Reading a nanobody interface on exodeoxyribonuclease X, one step at a time

The target is exodeoxyribonuclease X from Alicyclobacillus, possibly a single domain of it. The binder is a nanobody, numbered sequentially along its chain. Every structure and every verdict on binding below comes from computation, not from measurement.

Target sequence: MRIQDTRFVVLDTETTGLDPTIHRIVDISLVEVSKNGIRPLYQTLVNPQQTIPPEASEVHHITNRQVKDKPTWKEVWPTILTHIQDAVRVAHNAKFDRSFLPETHRPWICS

Starting nanobody: QVQLVESVGGLVQPGDSLRLSCAASGPTAGLYSIAWFRQVPGKEREFVSHISVDGTANYADSVEGRFTISRDSAKRTVYLQMNTLAPEDTAAYYCAALPYGGFGYGEEDAYDSWGQGTLVTVSS

Modelled complex:
Amino acid sequence: MRIQDTRFVVLDTETTGLDPTIHRIVDISLVEVSKNGIRPLYQTLVNPQQTIPPEASEVHHITNRQVKDKPTWKEVWPTILTHIQDAVRVAHNAKFDRSFLPETHRPWICS
Amino acid sequence: QVQLVESVGGLVQPGDSLRLSCAASGPTAGLYSIAWFRQVPGKEREFVSHISVDGTANYADSVEGRFTISRDSAKRTVYLQMNTLAPEDTAAYYCAALPYGGFGYGEEDAYDSWGQGTLVTVSS
């Protein structure tokens, strides 16, 4: 018997920089991946509560003006949870924050 | 929401070791990374250590080499092993939870949930 209906959710983030100690998210996108293909779930800009340096802005084209009135990560997180809490596998497509992403691991919904 | 409960701290002598634990509960607790911060009265909370969901550990310079953070996913518990304690380690220690995908783990305002704190006293 195959377990083929497993939800796999990919998070893709943009940030204010490469140091996870101090840098913050400015954009997050979620997509569901399954045997039926790729389906967008959710996307939002995020107020990082800090200045976006020009070098980060040049990469992702998100500016301080665009994010100043957006929700913070804490405010976005409950919505993110609704998309991932029942997923068997969750992956993060951002190189510099690998401390949050197991390469071959998924969050288990303990039940 | 994640609920966090720290173990009881203690009074120890310089050079001693102490292990703190942080039990995390809630249906989504596995989706949070955990950090320890500490606070001396009259000062701001100071970052001590962080462990990611995948088990990657990070340390403040002042404790690196002396403290070890670890995570037991089955027990939903994070441990802070504190070796070679000195009087400057005296503080209230707090565990805190950072949502998955969140950044800024060295900064207290990034954290979603906090334990009640536990006092560690190293005699002078």

In its modelled pose, the starting design rests mainly on CDR1 and CDR3. In CDR1, Thr28, Leu31 and Tyr32 meet a target helix containing Trp77, Leu81, Ile84 and Gln85; Tyr32 both packs against Trp77 and hydrogen-bonds to it. In CDR3, Pro99 and Tyr100 also reach Trp77, while Phe103 sits among the target's Thr15, Arg24, Ile25 and His92. Gly104, Tyr105 and Gly106 pair backbone to backbone with the target's Pro20–His23 loop, and Asp109 forms a salt bridge with Arg24. CDR2 contributes little. This is the first baseline; each step starts from the best design so far.

1. What happens if CDR1 takes Y32F, CDR2 takes S52F and CDR3 takes F103D together? Prediction: the trio underperforms in silico by a large margin, so the baseline stays. Tyr32 had packed on and hydrogen-bonded to Trp77, Phe103 had filled a mostly greasy site, and Ser52 had no steady contact. The variant has no reliable modelled placement. A likely contributor is Asp103, which puts a charge where an aromatic ring had been.

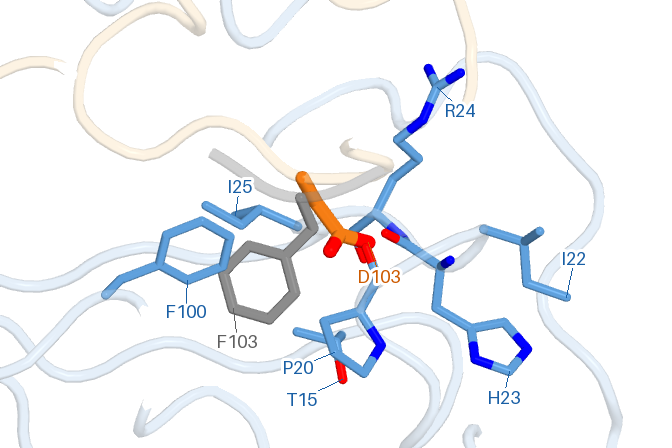
Close-up of F103D laid onto the earlier pose, with the old side chain gray, the new one orange and target residues including Thr15, Arg24 and Ile25 blue. Here and below, any dashes link polar atoms that lie close in one sampled model; only those that persist from model to model count as bonds in the text.

2. Can T28Y in CDR1 work alongside Y100L/D109W in CDR3? Prediction: this combination is computed to be strongly unfavorable, and the baseline is kept. Thr28 had touched Leu81 and Gln85, Tyr100 had packed on Leu11, Trp77, Val90 and Leu101, and Asp109 had paired with Arg24. None of these contacts can be traced confidently in the variant. Tryptophan cannot replace aspartate's negative charge, which probably matters beside Arg24.

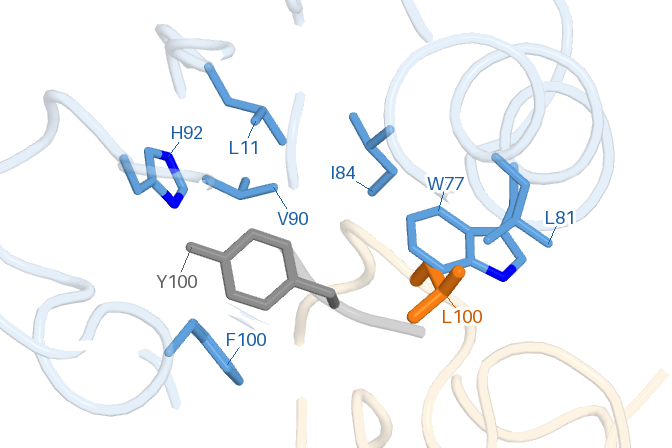
Close-up of Y100L laid onto the earlier pose, near the target's Leu11, Trp77 and Val90.

3. How does CDR3 respond to P99L/E107D, two modest-looking changes? Prediction: binding is greatly diminished, leaving the baseline in place. Pro99 had packed on Trp77, and Glu107 had only grazed Thr21, Ile22 and Arg24. The new pose is too uncertain to show what replaces them. Losing proline's rigidity may loosen the loop, though the pair was not separated.

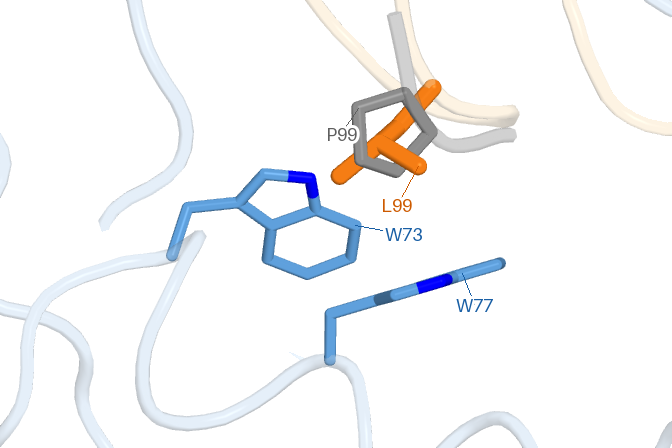
Close-up of P99L beside the target's Trp73 and Trp77.

4. Would Y32V in CDR1 and F103Y in CDR3 be tolerated? Prediction: the pair underperforms in silico, and the baseline does not change. Valine has neither the ring nor the hydroxyl that Tyr32 used at Trp77, which is a plausible cost. Phe103 had packed on Thr15, Arg24, Ile25 and His92; whether Tyr103 keeps those contacts is unclear, because the modelled pose is not trustworthy.

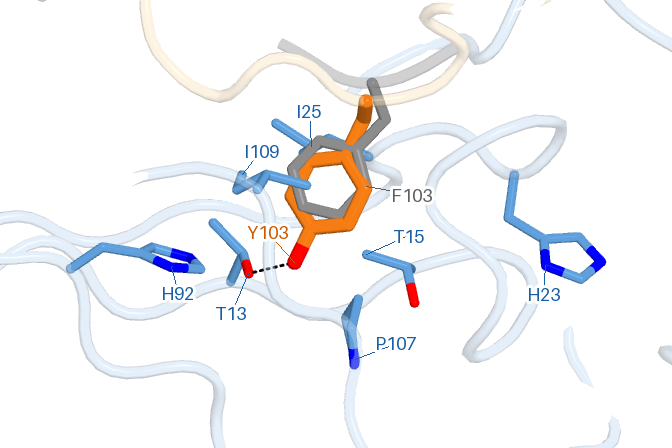
Close-up of F103Y near the target's Thr15, Ile25 and His92.

5. What if Y32F in CDR1 is paired with G102W in CDR3? Prediction: binding is reduced, so the baseline carries on. Phe32 keeps an aromatic ring but cannot make tyrosine's hydrogen bond to Trp77. Gly102 had merely brushed the target's Phe100, and tryptophan adds great bulk there. Either change could plausibly hurt, and the uncertain pose cannot apportion the blame.

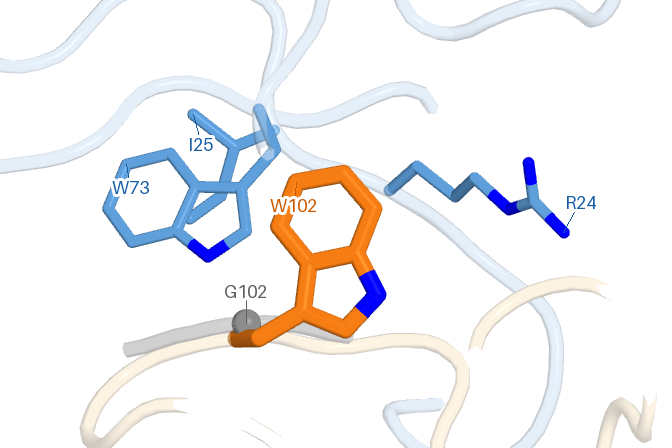
Close-up of G102W near the target's Arg24, Ile25 and Trp73.

6. Does a lighter set, Y32L in CDR1, S52T in CDR2 and G102S in CDR3, fare differently? Prediction: it is computed to be highly unfavorable, and the baseline holds. Tyr32 had been the main contact of the three, through its packing and hydrogen bond with Trp77; Ser52 had none that was steady, and Gly102 had very little. No new contacts can be read with confidence. Leucine's lack of a polar group is one likely cost.

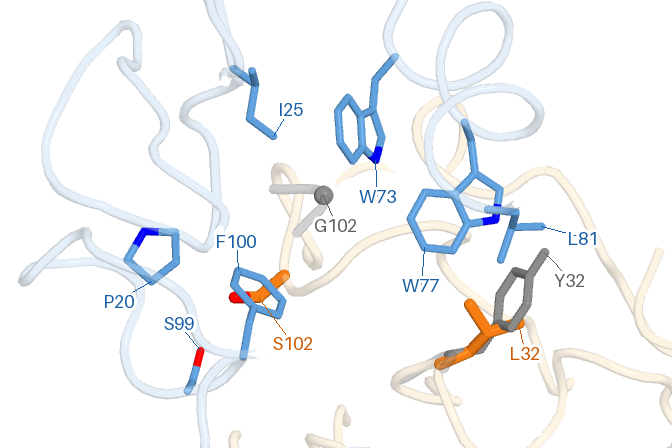
Close-up of Y32L and G102S laid onto the earlier pose, with the target's Trp77, Leu81, Ile25 and Trp73.

7. What do L31F in CDR1 and E107Q in CDR3 do together? Prediction: the pair outperforms the baseline in silico and becomes the new one. Leu31 had packed on Ile84 and Gln85; Phe31 keeps both and adds Trp77, Leu81 and Trp108. Gln107 packs on Ile22 and hydrogen-bonds to Arg24, where Glu107 had only light contact. Phe103 also gains Pro20 and His23. The larger aromatic surface at 31 probably helps, but the two substitutions were not tested apart.

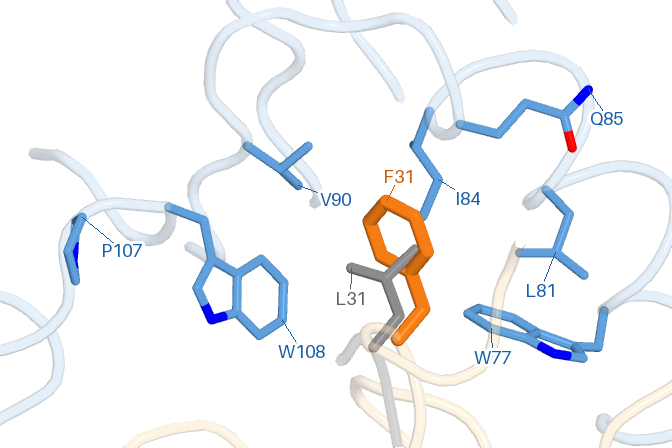
Close-up of L31F with the target's Trp77, Leu81, Ile84, Gln85 and Trp108.

8. Can CDR1 be retuned with T28V/F31Y? Prediction: binding is essentially unchanged, so the baseline is not replaced. Val28 packs on Leu81 just as Thr28 did. Tyr31 retains Trp77, Leu81, Ile84 and Gln85, loses Trp108, and gains a side-chain hydrogen bond to the backbone of Ile84. The polar gain and the lost packing may roughly cancel.

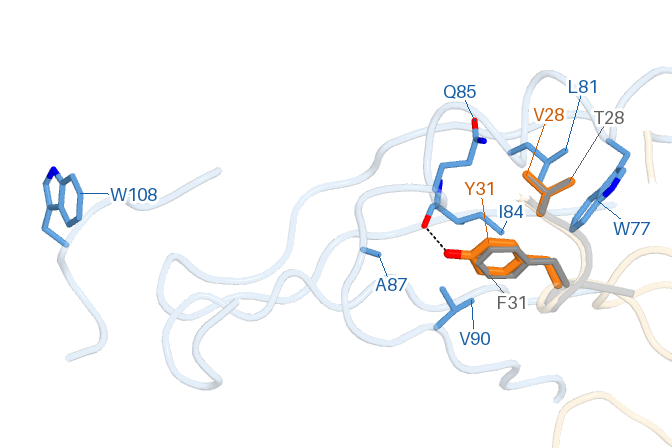
Close-up of T28V and F31Y along the target helix at Trp77, Leu81, Ile84 and Gln85.

9. What follows from Y32W in CDR1 with Y100V in CDR3? Prediction: this step is computed to be unfavorable, and the baseline remains. Trp32 still packs on Trp77 but without the hydrogen bond. Tyr100 had touched Leu11, Trp77 and Trp108 and hydrogen-bonded to the backbone of His92; Val100 keeps Trp77 and picks up Leu101. The whole pose shifts as well. Lost polar contacts are a reasonable explanation, shared between two positions.

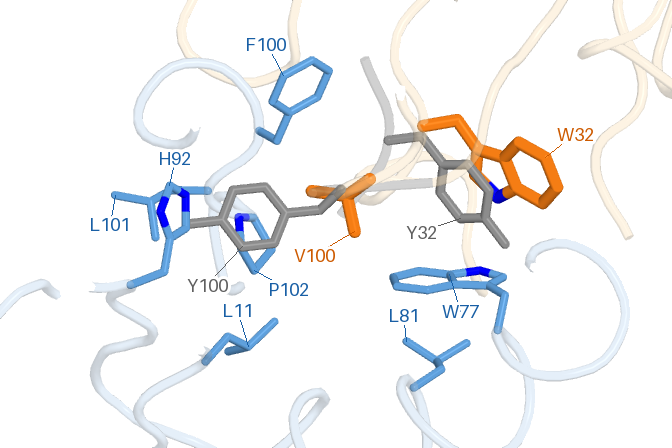
Close-up of Y32W and Y100V around the target's Trp77, Leu11, His92 and Leu101.

10. On the current baseline, how do T28N in CDR1 and G102W in CDR3 perform? Prediction: they diminish binding, and the baseline survives. Asn28 still packs on Leu81. Trp102 turns a faint touch into packing on Arg24, Ile25 and Trp73, yet Tyr100 loses Leu11 and Tyr105 loses its hydrogen bond to Thr21. The bulky newcomer may be disturbing its neighbors.

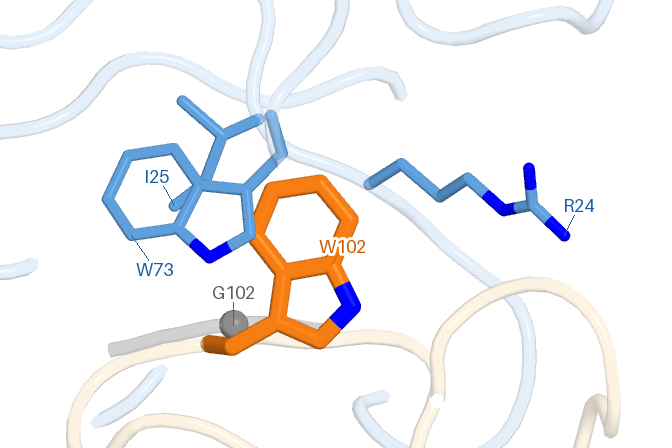
Close-up of G102W against the target's Arg24, Ile25 and Trp73.

11. Can CDR3 accept G104Y/D109E/Y111F? Prediction: the triple falls far below the baseline in silico, and is not carried forward. Gly104 had paired through its backbone with Pro20 and His23, Asp109 had bridged to Arg24 and bonded through its backbone to Lys74, and Tyr111 had scarcely met Lys74. The variant's pose is unresolved. Since glutamate retains the charge, the large side chain at 104 is a more natural suspect, though unproven.

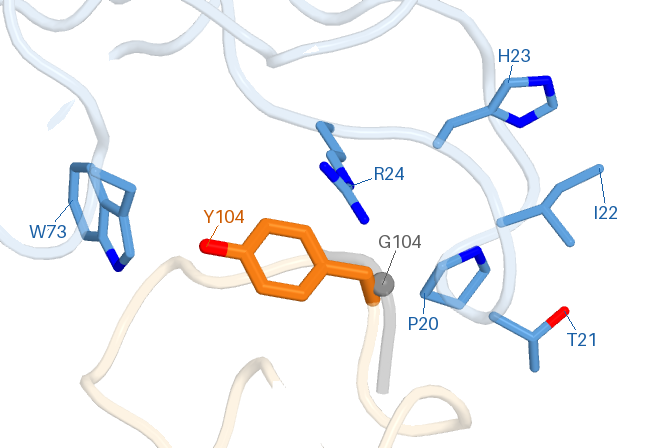
Close-up of G104Y near the target's Pro20, Thr21, Ile22 and His23.

12. What if F31T in CDR1 joins P99M in CDR3? Prediction: binding drops sharply, and the baseline stands. Phe31 had spanned Trp77, Leu81, Ile84, Gln85 and Trp108; Thr31 holds nothing steadily. Pro99 had packed on Trp73 and Trp77, while Met99 only skims Trp77 and Pro102. The pose shifts, costing Thr28 its Leu81 contact and Tyr32 both of its Trp77 contacts. Small, polar threonine probably cannot replace the lost aromatic packing.

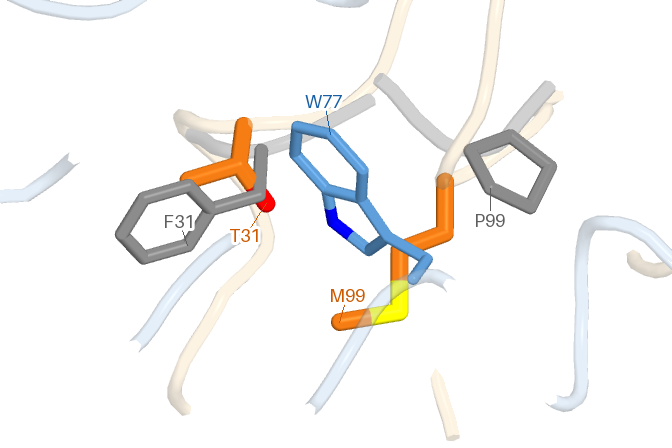
Close-up of F31T and P99M near the target's Trp77, with the old binder laid onto the new pose.

13. How does CDR3 take G101F/Y111A, one residue growing and another shrinking? Prediction: binding is improved, and this design becomes the baseline. Gly101 had barely met the target; Phe101 packs on Leu11, Thr13, Trp73 and His92. Ala111 forms a backbone hydrogen bond to Lys74. There are losses too: Phe103 swaps Pro20 and His23 for Thr13, and Tyr105 gives up its bond to Thr21. The new aromatic packing likely outweighs them.

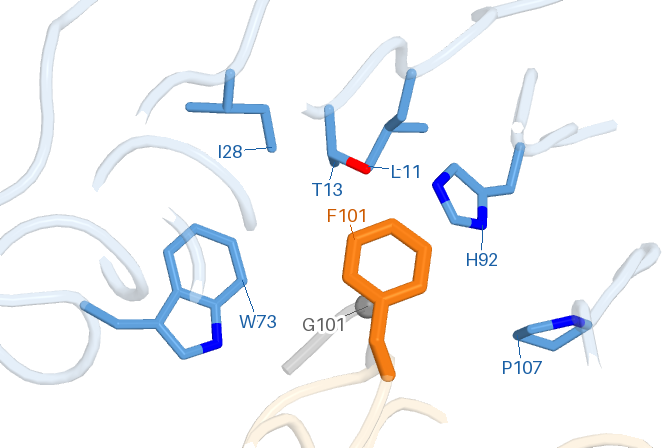
Close-up of G101F with the target's Leu11, Thr13, Trp73 and His92.

14. What does D54P in CDR2 do alongside Y100V/F103L in CDR3? Prediction: the trio is computed to be favorable and supplies the next baseline. Asp54 had scarcely touched Arg106, and Pro54 has no steady contact. Val100 keeps Trp77 and adds a backbone hydrogen bond to Trp73. Leu103 holds Thr15 and exchanges Thr13, Arg24 and Ile25 for Pro20 and His23. As the pose shifts, Gly102 pairs with Ile25 backbone to backbone, and Gln107's side chain bonds to the backbone of Ile22. These extra hydrogen bonds may explain the gain, but no single substitution can claim it.

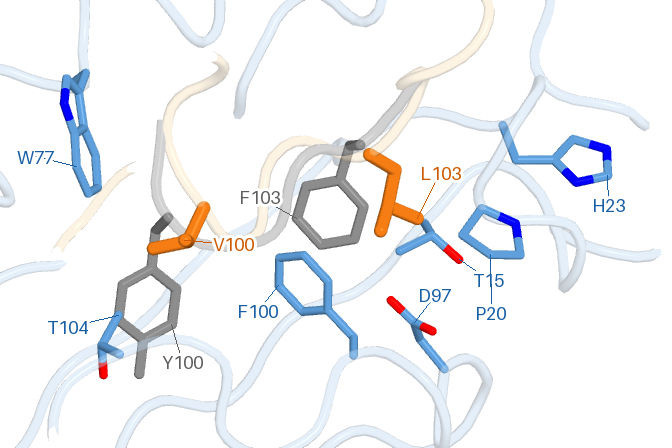
Close-up of Y100V and F103L with the target's Trp77, Thr15, Pro20 and His23.

15. Could F101H/G104K suit CDR3? Prediction: the pair underperforms by a wide margin in silico, so the baseline is retained. Phe101 had packed on Leu11, Trp73 and His92, and Gly104 had paired with the backbones of Pro20 and His23. Neither set can be confirmed in the variant's uncertain pose. Histidine is more polar than phenylalanine and lysine far bulkier than glycine, so both are plausible liabilities.

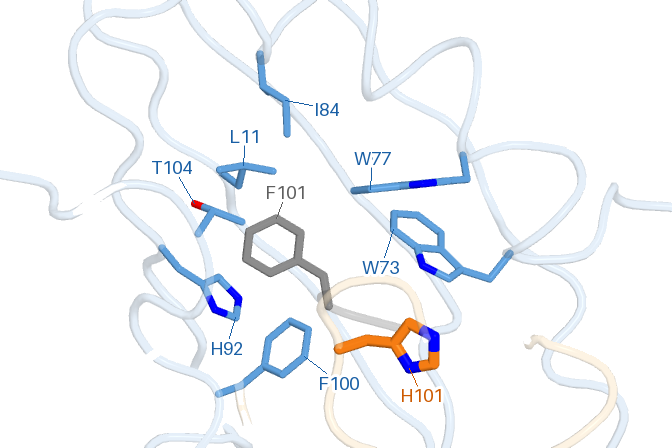
Close-up of F101H laid onto the earlier pose, near the target's Leu11, Trp73 and His92.

16. What becomes of the interface with Y32T in CDR1 and V53Y in CDR2? Prediction: binding is strongly reduced, and the baseline is unchanged. Thr32 makes no steady contact where Tyr32 had packed on and bonded to Trp77. Tyr53 merely grazes Glu103. Leu103 gains Arg24 and Ile25, but Gly102 loses its pairing with Ile25 and Gln107 its bond to Ile22's backbone. Losing the aromatic ring at 32 is the likeliest cost.

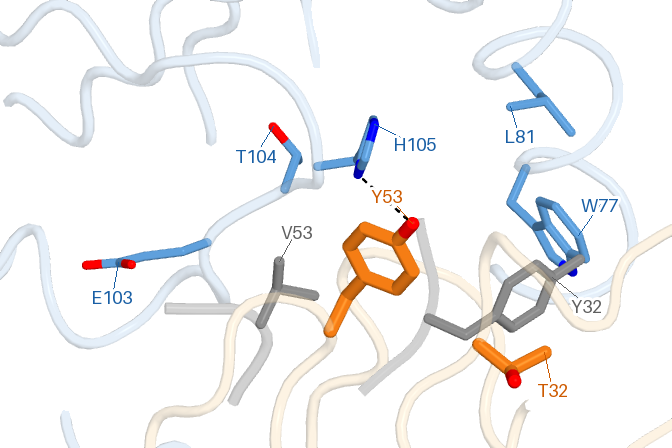
Close-up of Y32T and V53Y near the target's Trp77, Leu81 and Glu103.

The best design overall is therefore the one from step 14, carrying L31F, D54P, Y100V, G101F, F103L, E107Q and Y111A. It is predicted to bind far better than the start, with a confident modelled interface.

Final nanobody: QVQLVESVGGLVQPGDSLRLSCAASGPTAGFYSIAWFRQVPGKEREFVSHISVPGTANYADSVEGRFTISRDSAKRTVYLQMNTLAPEDTAAYYCAALPVFGLGYGQEDAADSWGQGTLVTVSS

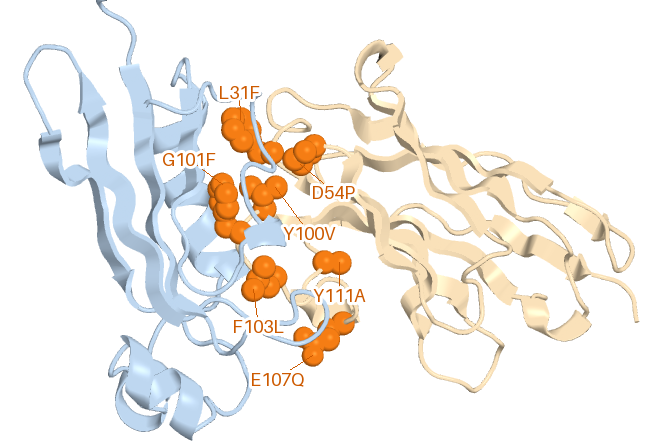
The whole final complex, target pale blue and nanobody pale orange, with side chains that differ from the start shown as orange spheres.

What does this target want from a binder? The predictions favor an aromatic residue at 31, where Phe and Tyr score alike and Thr accompanies a steep loss, to cover the helix from Trp77 to Gln85. They favor keeping Tyr32, which both packs on and hydrogen-bonds to Trp77: every replacement tried there came with a poorer result, though always beside another change. Pro99 looks worth keeping for the same reason, with the same caveat.

Further along CDR3, a large aromatic at 101 suits the patch formed by Leu11, Trp73 and His92. Position 100 depends on context, since valine appears in both a losing and a winning combination. At 103, leucine fits in the final setting, while aspartate and tyrosine came with losses. Glycine is the safer choice at 102 and 104, where the backbone pairs with the target's loop and every larger side chain tried coincided with weaker predicted binding. Gln107 can serve Ile22 and Arg24, and Asp109 is best left to its salt bridge with Arg24. The main things to avoid are bulk at those glycines, small polar residues facing Trp77, and giving up the negative charge beside Arg24. Because substitutions were always tested in groups, these are leanings, not isolated effects.